The binder covered a patch of the capsule synthesis protein CapA domain-containing protein where helical segments meet several loops, a surface that mixes hydrophobic side chains with exposed backbone.

Target sequence: MLARGIDMIQEHSCDPKIYEGNGLNAHGYVQLAEAANGPLPHKNDRGPDYVWGDALSVLKSRQPDLRLINLETSVTTSMTPWPTKAIHYKMHPNNVNILKAAEIDCCILSNNHTADWGLHSLKDTMCTLNNTSILYAGAGFNENEAVRPAVFSLPGKGRVLVFGVGHISSGVPDKWRAGETQEGLFMLDVHHPIRTSKQLRSIINNFREKDDIVVLSIHWGGNWGFNVDEYLTEFAHAAIDDSGVDLVHGHSSHHVKGLEVYKGKLVIYGCGDFINDYEGITGKEQFRGDLSLMYFADLDFRDGKLNTLEMVPMRMKKLRVTHASDADVTWLASTMSRECRRFNCDVQRDGRTLKLLF

The starting design was a helical minibinder of 83 residues: MRRLSRRVRERLERLREVLEKVGHDEETPAETLAMINLVIFALERDGASAQDGVIGSLEHLSRSDDPEVAEAAAELLAEIRRS

The two are predicted to dock like this:
Amino acid sequence: MLARGIDMIQEHSCDPKIYEGNGLNAHGYVQLAEAANGPLPHKNDRGPDYVWGDALSVLKSRQPDLRLINLETSVTTSMTPWPTKAIHYKMHPNNVNILKAAEIDCCILSNNHTADWGLHSLKDTMCTLNNTSILYAGAGFNENEAVRPAVFSLPGKGRVLVFGVGHISSGVPDKWRAGETQEGLFMLDVHHPIRTSKQLRSIINNFREKDDIVVLSIHWGGNWGFNVDEYLTEFAHAAIDDSGVDLVHGHSSHHVKGLEVYKGKLVIYGCGDFINDYEGITGKEQFRGDLSLMYFADLDFRDGKLNTLEMVPMRMKKLRVTHASDADVTWLASTMSRECRRFNCDVQRDGRTLKLLF
Amino acid sequence: MRRLSRRVRERLERLREVLEKVGHDEETPAETLAMINLVIFALERDGASAQDGVIGSLEHLSRSDDPEVAEAAAELLAEIRRS
């Protein structure tokens, strides 16, 4: 999420008006963060890289082939909020340099916030990204485009296809579904895992070539709670068994959730928030939504099986990603170990990082 | 900064008690928590001068599906409108 308080601290901020409170504005979220952890650096001492903080040095040391995020924000200057939503996220289009600062390769748009400012604001988002080298998935100017993956050719390794999917369980409005001539999201009904996995297989087979690695990035489930509903696990398994998916990147929870390695393939049931403006907001402390993980998945390029998963613990502080404290690394290790138990895998601390044992 | 009246402060404290309770409820939306936090923060920081600015948030919260949130928000809103 790169909206509200995060947008307000950038060079080119949107109009600060918010609809969760008449007479309140998005500067309130910055003020909450400053009240909790002290003042941010002066605006002149911050660039588009500020919010990424310590994550940039981690990315530099790891040198990943692909950098994928769920972009849970409309990129627009629209002032017309979607009428049935209570909170509306937007980032100014001129702040797209935030994504460039972390060398993001792919943005997933199939979430419950990309059309917060109307379907025309979804077009603004796609147009803004199209003026960059950043690819997106899970949205399109029509349904044929919305189902298209972002495709990455890695020299000497092969192709990676990234599909984005939204689901009503995360509050993605059904009216945001792309139509024959209507811009919108790629949405599937995962309440029917077997039928839907066959539909997904048909779609994936229109784009995949032999030996392609297929990533499914899916916006599913609620915002809070460690439980993973059975139909979600059934769909993840069916997507791997029947649809040819090699990695499931689940999002919607504001905190980390359990991991599974199913037939050698990684499932992240909820990656949690990485950047948001919830700093200083009380409630839900049992989930530690201020903590996050950077997921470094090493896949075998021949069959998409997981070789290793390293996770780097991080924390939001002063609206900036920072290394987690020693105590927070222990908390994340314990929590991830607990939540992975039902999936017959474990998470172990290795210095200041976590590793998946599968 | 003009101080909140005793009655407004009492209703604000009730809203804070509700926040603590619903903050442990997995089903409470993030939007609800954000609105309650912004209302409390504005009133605590700016006192009575923030009262007009939180009316819209309190109107929205008074329609919450959580009956304790709705009641606490409606009671605070009513006290603000009386002052």
């Amino acid at each position: 999420m790169l909206a509200r308080g995060i947008d307000m601290i950038q060079e080119h901020s949107c109009d600060p008006k918010i609809y969760e409170g008449n007479g309140l504005n998005a500067h309130g979220y910055v003020q909450l963060a400053e009240a909790a952890n002290g003042p941010l650096p002066h605006k002149n001492d911050r660039g588009p890289d500020y919010v990424w903080g310590d994550a940039l040095s981690v990315l530099k040391s790891r040198q990943p082939d692909l950098r994928l995020i769920n972009l849970e924000t409309s990129v627009t200057t629209s002032m017309t909020p979607w009428p049935t939503k209570a909170i509306h996220y937007k980032m100014h289009p001129n702040n797209v340099n935030i994504l460039k600062a972390a060398e993001i390769d792919c943005c997933i748009l199939s979430n419950n916030h990309t059309a917060d400012w109307g379907l025309h604001s979804l077009k603004d988002t796609m147009c803004t990204l199209n003026n960059t080298s950043i690819l997106y998935a899970g949205a399109g100017f029509n349904e044929n485009e919305a189902v298209r993956p972002a495709v990455f050719s890695l020299p000497g390794k092969g192709r990676v296809l990234v599909f984005g999917v939204g689901h009503i369980s995360s509050g993605v409005p059904d009216k945001w579904r792309a139509g024959e001539t209507q811009e919108g999201l790629f949405m599937l009904d995962v309440h029917h895992p077997i039928r839907t996995s066959k539909q997904l297989r048909s779609i994936i087979n229109n784009f995949r070539e032999k030996d392609d690695i297929v990533v499914l990035s899916i916006h599913w489930g609620g915002n809070w709670g460690f439980n993973v509903d059975e139909y979600l696990t059934e769909f993840a398994h069916a997507a791997i068994d029947d649809s040819g998916v090699d990695l499931v990147h689940g999002h919607s929870s504001h905190h980390v959730k359990g991991l599974e390695v199913y037939k050698g393939k990684l499932v992240i049931y909820g990656c949690g928030d990485f950047i948001n403006d919830y700093e200083g907001i009380t409630g839900k402390e049992q989930f530690r939504g201020d903590l996050s993980l950077m997921y470094f998945a090493d896949l075998d390029f021949r069959d998409g099986k997981l070789n290793t998963l390293e996770m780097v613990p991080m924390r939001m502080k002063k609206l900036r990603v920072t290394h987690a404290s020693d105590a927070d690394v222990t908390w994340l290790a314990s929590t991830m170990s607990r939540e992975c138990r039902r999936f017959n895998c474990d998470v172990q601390r290795d210095g200041r990082t976590l590793k998946l044992l599968f | 900064m003009r101080r909140l009246s005793r009655r407004v402060r009492e209703r604000l404290e009730r809203l804070r008690e509700v926040l603590e309770k619903v903050g442990h409820d997995e089903e409470t939306p993030a939007e609800t928590l954000a609105m309650i936090n912004l209302v409390i923060f504005a009133l605590e920081r700016d006192g009575a001068s923030a009262q007009d600015g939180v009316i819209g948030s309190l109107e929205h919260l008074s329609r919450s599906d959580d009956p304790e949130v709705a009641e606490a928000a409606a009671e605070l809103l009513a006290e603000i409108r009386r002052s």

At the outset, the binder's second helix lay against target Y29, L32 and I281, while the loop before it hydrogen bonded to target K284. All structures and outcomes here were computed, with designs judged at the predicted interface, and none was measured.

The first trial combined E31Q and F41Y in the binder's second helix. E31 had rested on target A86 and I87, and F41 on target Q31, L32 and A35. Basically, the pair left predicted binding about where it was, and the starting design remained the running best. Y41 kept the same partners, Q31 of the binder held only target I87, and binder N37 lost a hydrogen bond to target T282. Both substitutions largely preserved shape, which probably explains the tolerance.

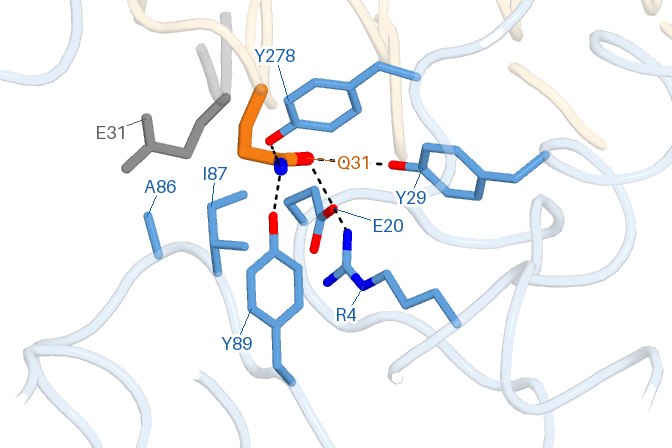
E31Q near target A86, I87 and Y89, with the old side chain gray, the new one orange and target residues blue. Dashes in these pictures mark polar contacts in a single prediction; the text goes by what most predictions agree on, which may be fewer bonds.

The second trial made A34Y, midway along that helix, where the alanine had touched only target Y29. In the predictions, this appeared to boost binding greatly, and it became the running best. The tyrosine reached target R4, E20, Y29, I87, Y278 and I281 and hydrogen bonded to Y278. It seems to have filled a hollow that a methyl group left empty, with a ring for the hydrophobic walls and a hydroxyl for a polar partner. That evidently outweighed small losses at binder N37 and L38.

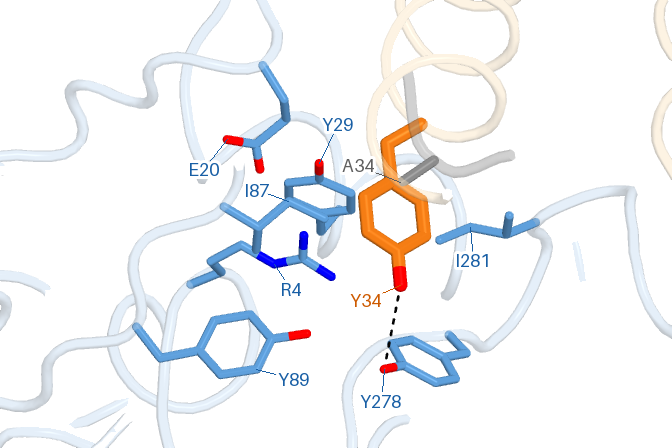
A34Y among target R4, E20, Y29, I87, Y278 and I281.

The third trial paired E26V, in the binder's loop, with G53N in its third helix. E26 had lain against target F287 and made a backbone hydrogen bond to K284, while G53 only grazed target N22, G23 and L24. Against the running best, the computed outcome was positive for binding, and both substitutions were carried forward. V26 kept the glutamate's contacts and added target W224, whereas N53 stayed peripheral. A hydrophobic side chain plausibly suited those aromatic rings better than a carboxylate, though neither substitution was tested alone.

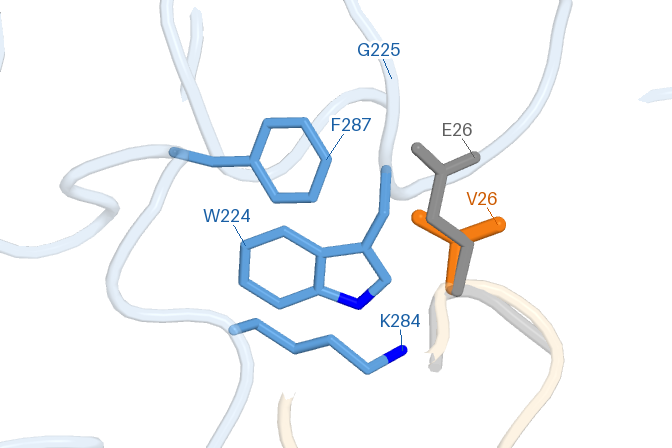
E26V beside target W224, K284 and F287.

The fourth trial brought N37G and N53W. Binder N37 had sat against target I281 and T282, hydrogen bonding to the latter's backbone, and N53 had skimmed target N22 to L24. The set underperformed the running best by a wide predicted margin. No reliable bound arrangement emerged, so there were no new contacts to read. Glycine removed a bonding side chain and tends to loosen helices, and tryptophan added much bulk; either could have been responsible.

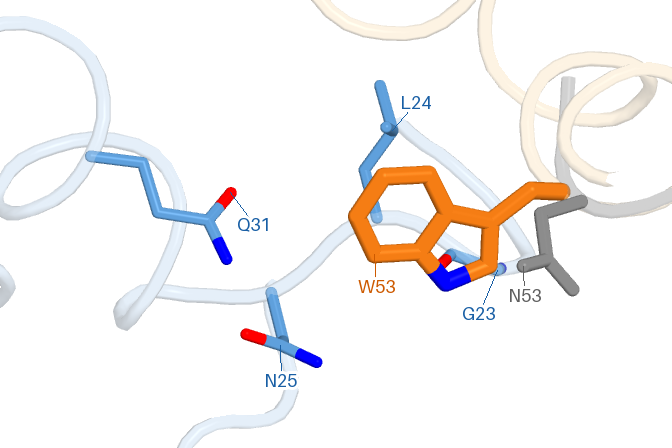
N53W near target G23, L24, N25 and Q31.

The fifth trial made N53F alone, at that same lightly touching position. This pushed predicted binding sharply downward. Residue 53 gained a backbone hydrogen bond with target L24, but binder V26 lost target W224. A large ring here may have shifted the binder's seating, which would also fit the tryptophan result, although the contacts hardly accounted for so large a drop.

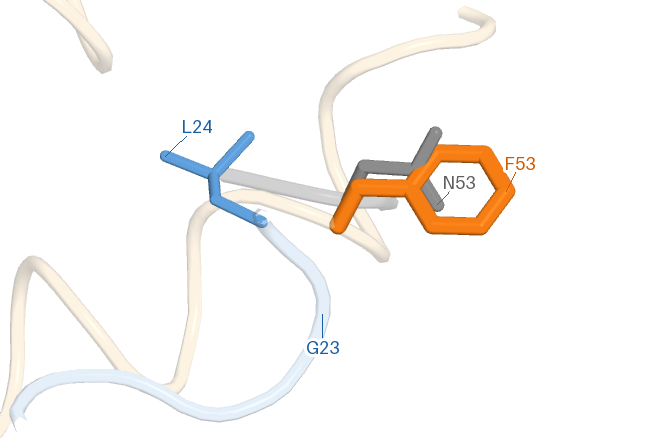
N53F beside target G23 and L24.

The sixth trial combined Y34P and S57V. The tyrosine had occupied the hollow by target Y278, and S57, in the binder's third helix, had hydrogen bonded to the backbone of target N22. As modelled, the pair appeared to compromise binding. P34 retained only target Y29 and I281, V57 exchanged the hydrogen bond for packing on target G21 and L24, and the backbone bonds around the binder's loop rearranged. Lost ring contacts, proline's strain on a helix and the missing serine hydroxyl could all have contributed.

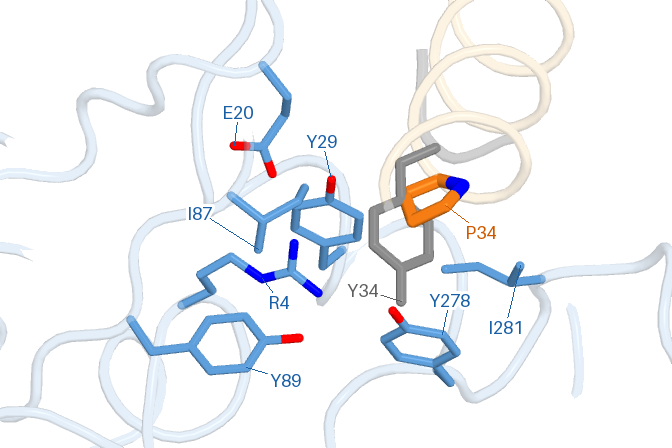
Y34P among target Y29, I87, Y278 and I281.

The seventh trial made N37L and S57H, replacing binder residues that had bonded to the target backbone at T282 and N22, respectively. Computed against the running best, the outcome was strongly negative, and the model could not place the binder with confidence. Leucine cannot make a side-chain hydrogen bond and histidine needs more room than serine, so both anchors may have been disturbed.

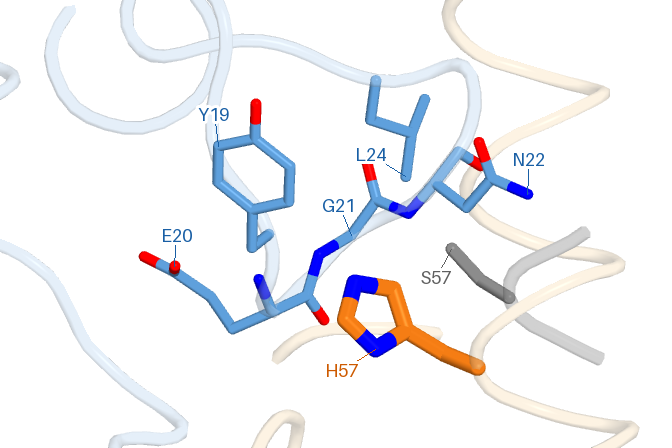
S57H, laid onto the earlier design's pose, near target E20, G21, N22 and L24.

The eighth trial joined A30F to N37G. A30, early in the binder's second helix, had only brushed target I87, while N37 had held target I281 and T282. This set fell far short of the running best in the predictions. F30 reached target W224, Y278 and K284, but G37 had no stable partner. Binder V26 lost W224, and binder Y34 traded its hydrogen bond to target Y278 for one to R4. The new ring may have competed with its neighbours for the same surface, though its effect could not be separated from the glycine's.

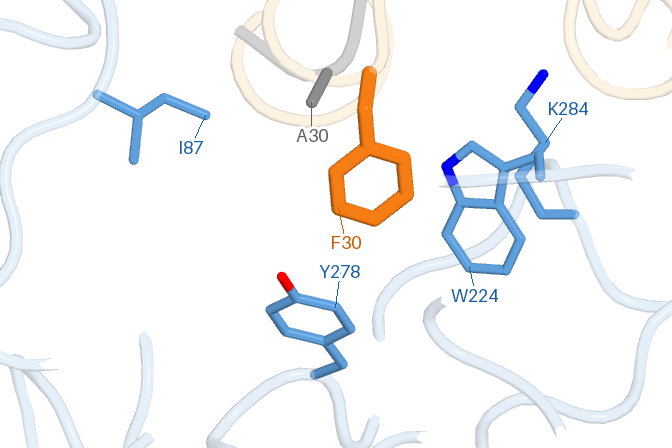
A30F among target I87, W224, Y278 and K284.

The ninth trial made V26Y, where the binder's valine had nestled against target W224 and F287. The substitution moved predicted binding downward. Tyrosine kept F287 and the backbone bond to target K284 but missed W224, as the original glutamate had. A compact branched side chain apparently fitted this corner better than either longer one.

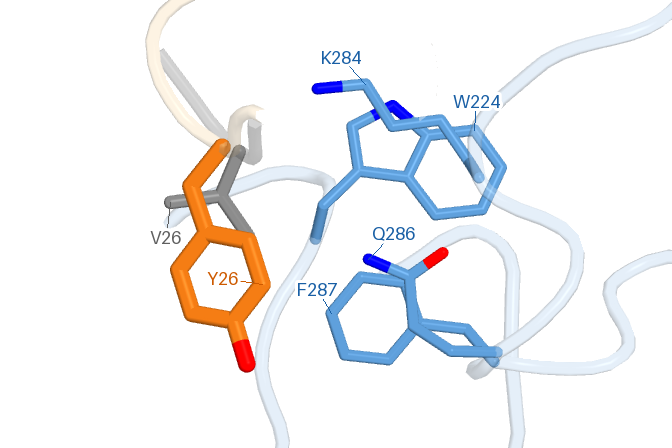
V26Y beside target W224, K284, Q286 and F287.

The tenth trial made L38V in the binder's second helix, where leucine had leaned on target G28 and Y29. According to the calculation, binding appeared to suffer badly. V38 touched target L24 and Y29, while binder Y34 lost target R4 and Y29, and binder V26 lost W224. Valine is shorter and less comfortable in a helix, so leucine may have been setting the position from which the tyrosine reached its partners.

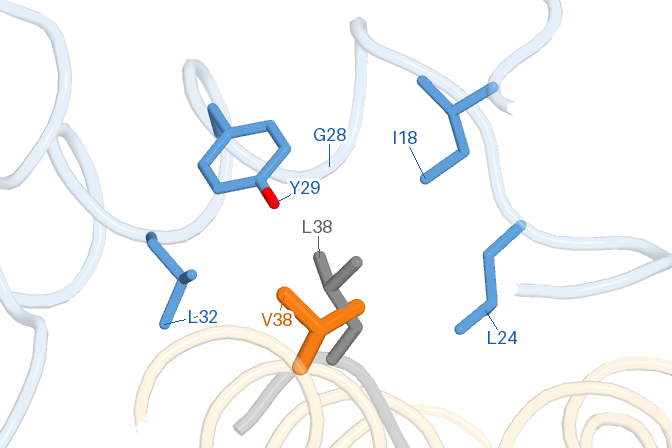
L38V near target L24, G28, Y29 and L32.

The eleventh trial made Y34A, removing the binder's ring from between target Y29, I87, Y278 and I281. Compared with the running best, the computed effect on binding was large and negative. Alanine scarcely reached Y29 and I281, and binder L19 and V26 lost target T282 and W224, respectively. This mirrored the second trial and supported the idea that the hollow needed filling.

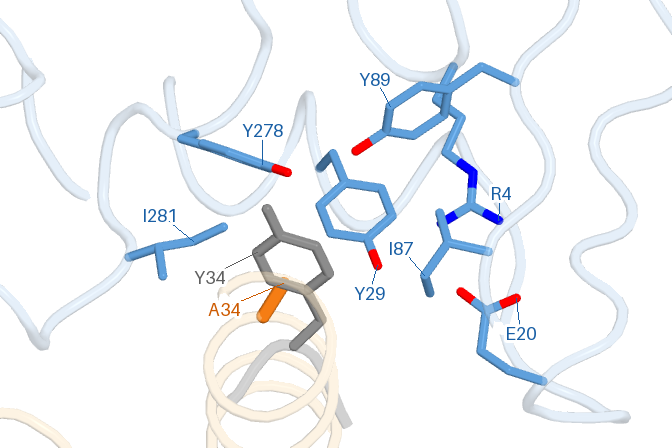
Y34A among target Y29, I87, Y278 and I281.

The twelfth trial combined N37D and L38A, at adjacent binder positions that had contacted target I281 and T282, and G28 and Y29, respectively. Its predicted standing was far below the running best, with no dependable docking. Aspartate keeps asparagine's shape but cannot donate a hydrogen bond to a backbone carbonyl, and alanine shortens position 38 even more than valine. Either might have sufficed.

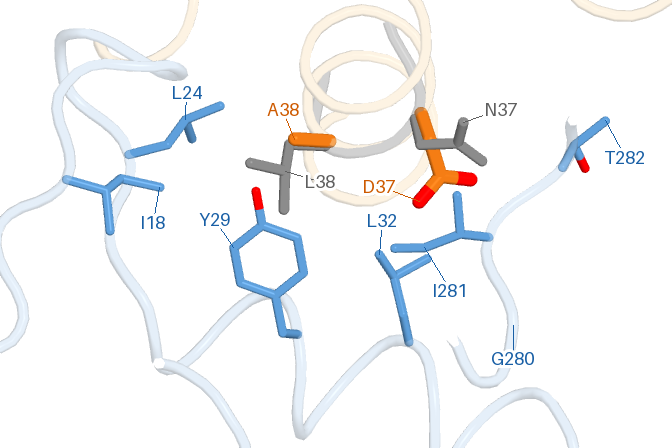
L38A and N37D, laid onto the earlier design's pose, near target L24, Y29, L32, I281 and T282.

The thirteenth trial made M35S and R45S in the binder's second helix. M35 had lain against target E20, and R45 against target Q31. Together they pushed predicted binding upward, and this became the running best. S35 hydrogen bonded to the backbone of E20, while S45 made no lasting contact. A small hydroxyl may have suited that polar spot better than methionine, and the arginine contact seemed dispensable, but the gain belonged to the pair.

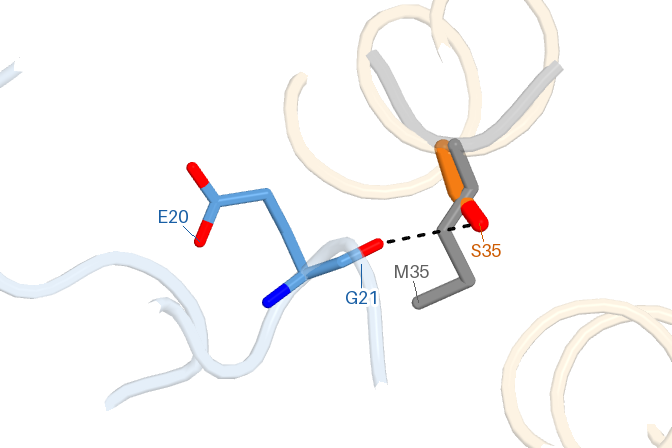
M35S beside target E20 and G21.

The fourteenth trial made Y34N, where the binder's tyrosine still filled the hollow and bonded to target Y278. In the model, this appeared to weaken binding severely, and no trustworthy complex was obtained. Asparagine can hydrogen bond but, like alanine and proline, lacks the reach and broad face of the ring, so polarity alone was probably insufficient.

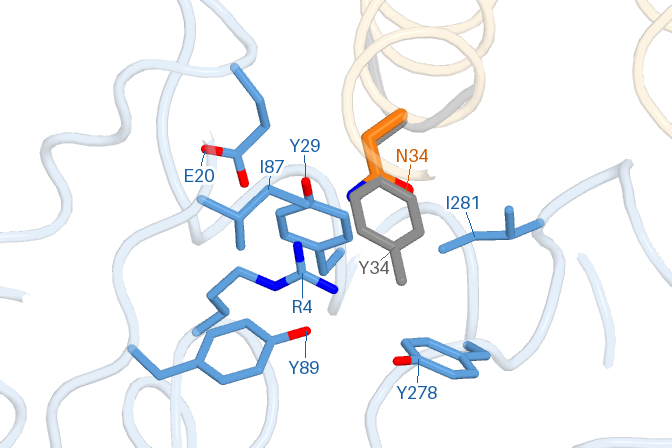
Y34N, laid onto the earlier design's pose, among target Y29, I87, Y278 and I281.

The fifteenth trial made A30L, at the binder alanine that just skirted target I87. Against the running best, the computed outcome was heavily negative, and the binder's placement was uncertain. There were no contacts to explain it, but together with the phenylalanine variant it suggested little spare room at position 30.

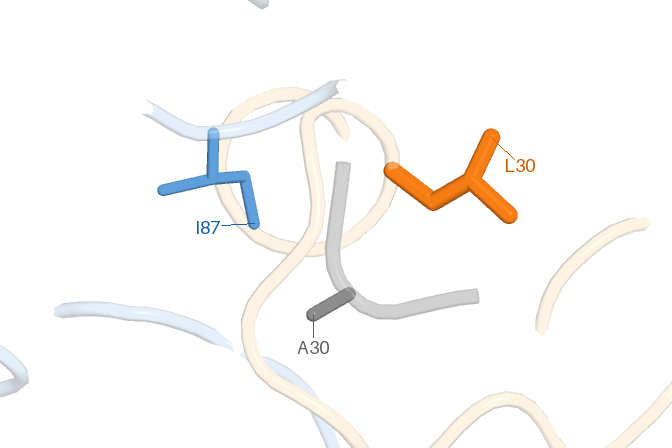
A30L, laid onto the earlier design's pose, near target I87.

The best design overall came from the thirteenth trial and carried E26V, A34Y, M35S, R45S and G53N. It had a confidently modelled interface and was predicted to bind far better than the start.

Final sequence: MRRLSRRVRERLERLREVLEKVGHDVETPAETLYSINLVIFALESDGASAQDNVIGSLEHLSRSDDPEVAEAAAELLAEIRRS

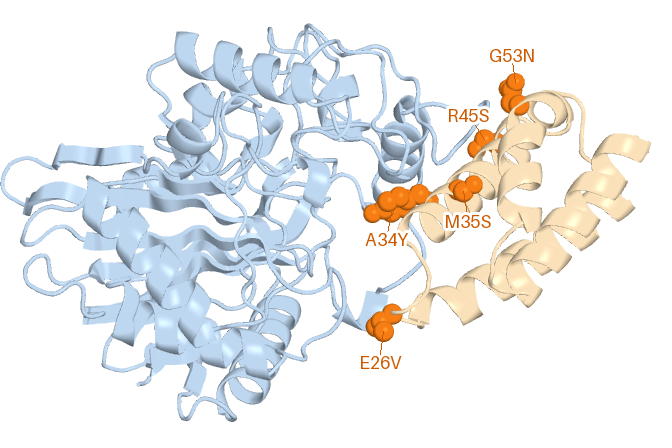
The whole final complex, with the target pale blue, the binder pale orange and side chains that differ from the start as orange spheres.

For this target, the predictions favored above all a tyrosine at binder position 34, filling the hollow by target Y29, I87, Y278 and I281. They also favored leucine at 38 against target G28 and Y29, and valine at 26 against target W224 and F287, with the surrounding backbone bonded to K284. Binder position 41 accepted either phenylalanine or tyrosine over target L32, in the one pairing tried.

Small polar side chains appeared to suit the exposed target backbone: binder S35 at E20, N37 at T282 and S57 at N22, although these were only changed alongside other substitutions. The predictions argued against shrinking binder positions 34 or 38, putting a large ring at 26 or 53, or enlarging the alanine at 30.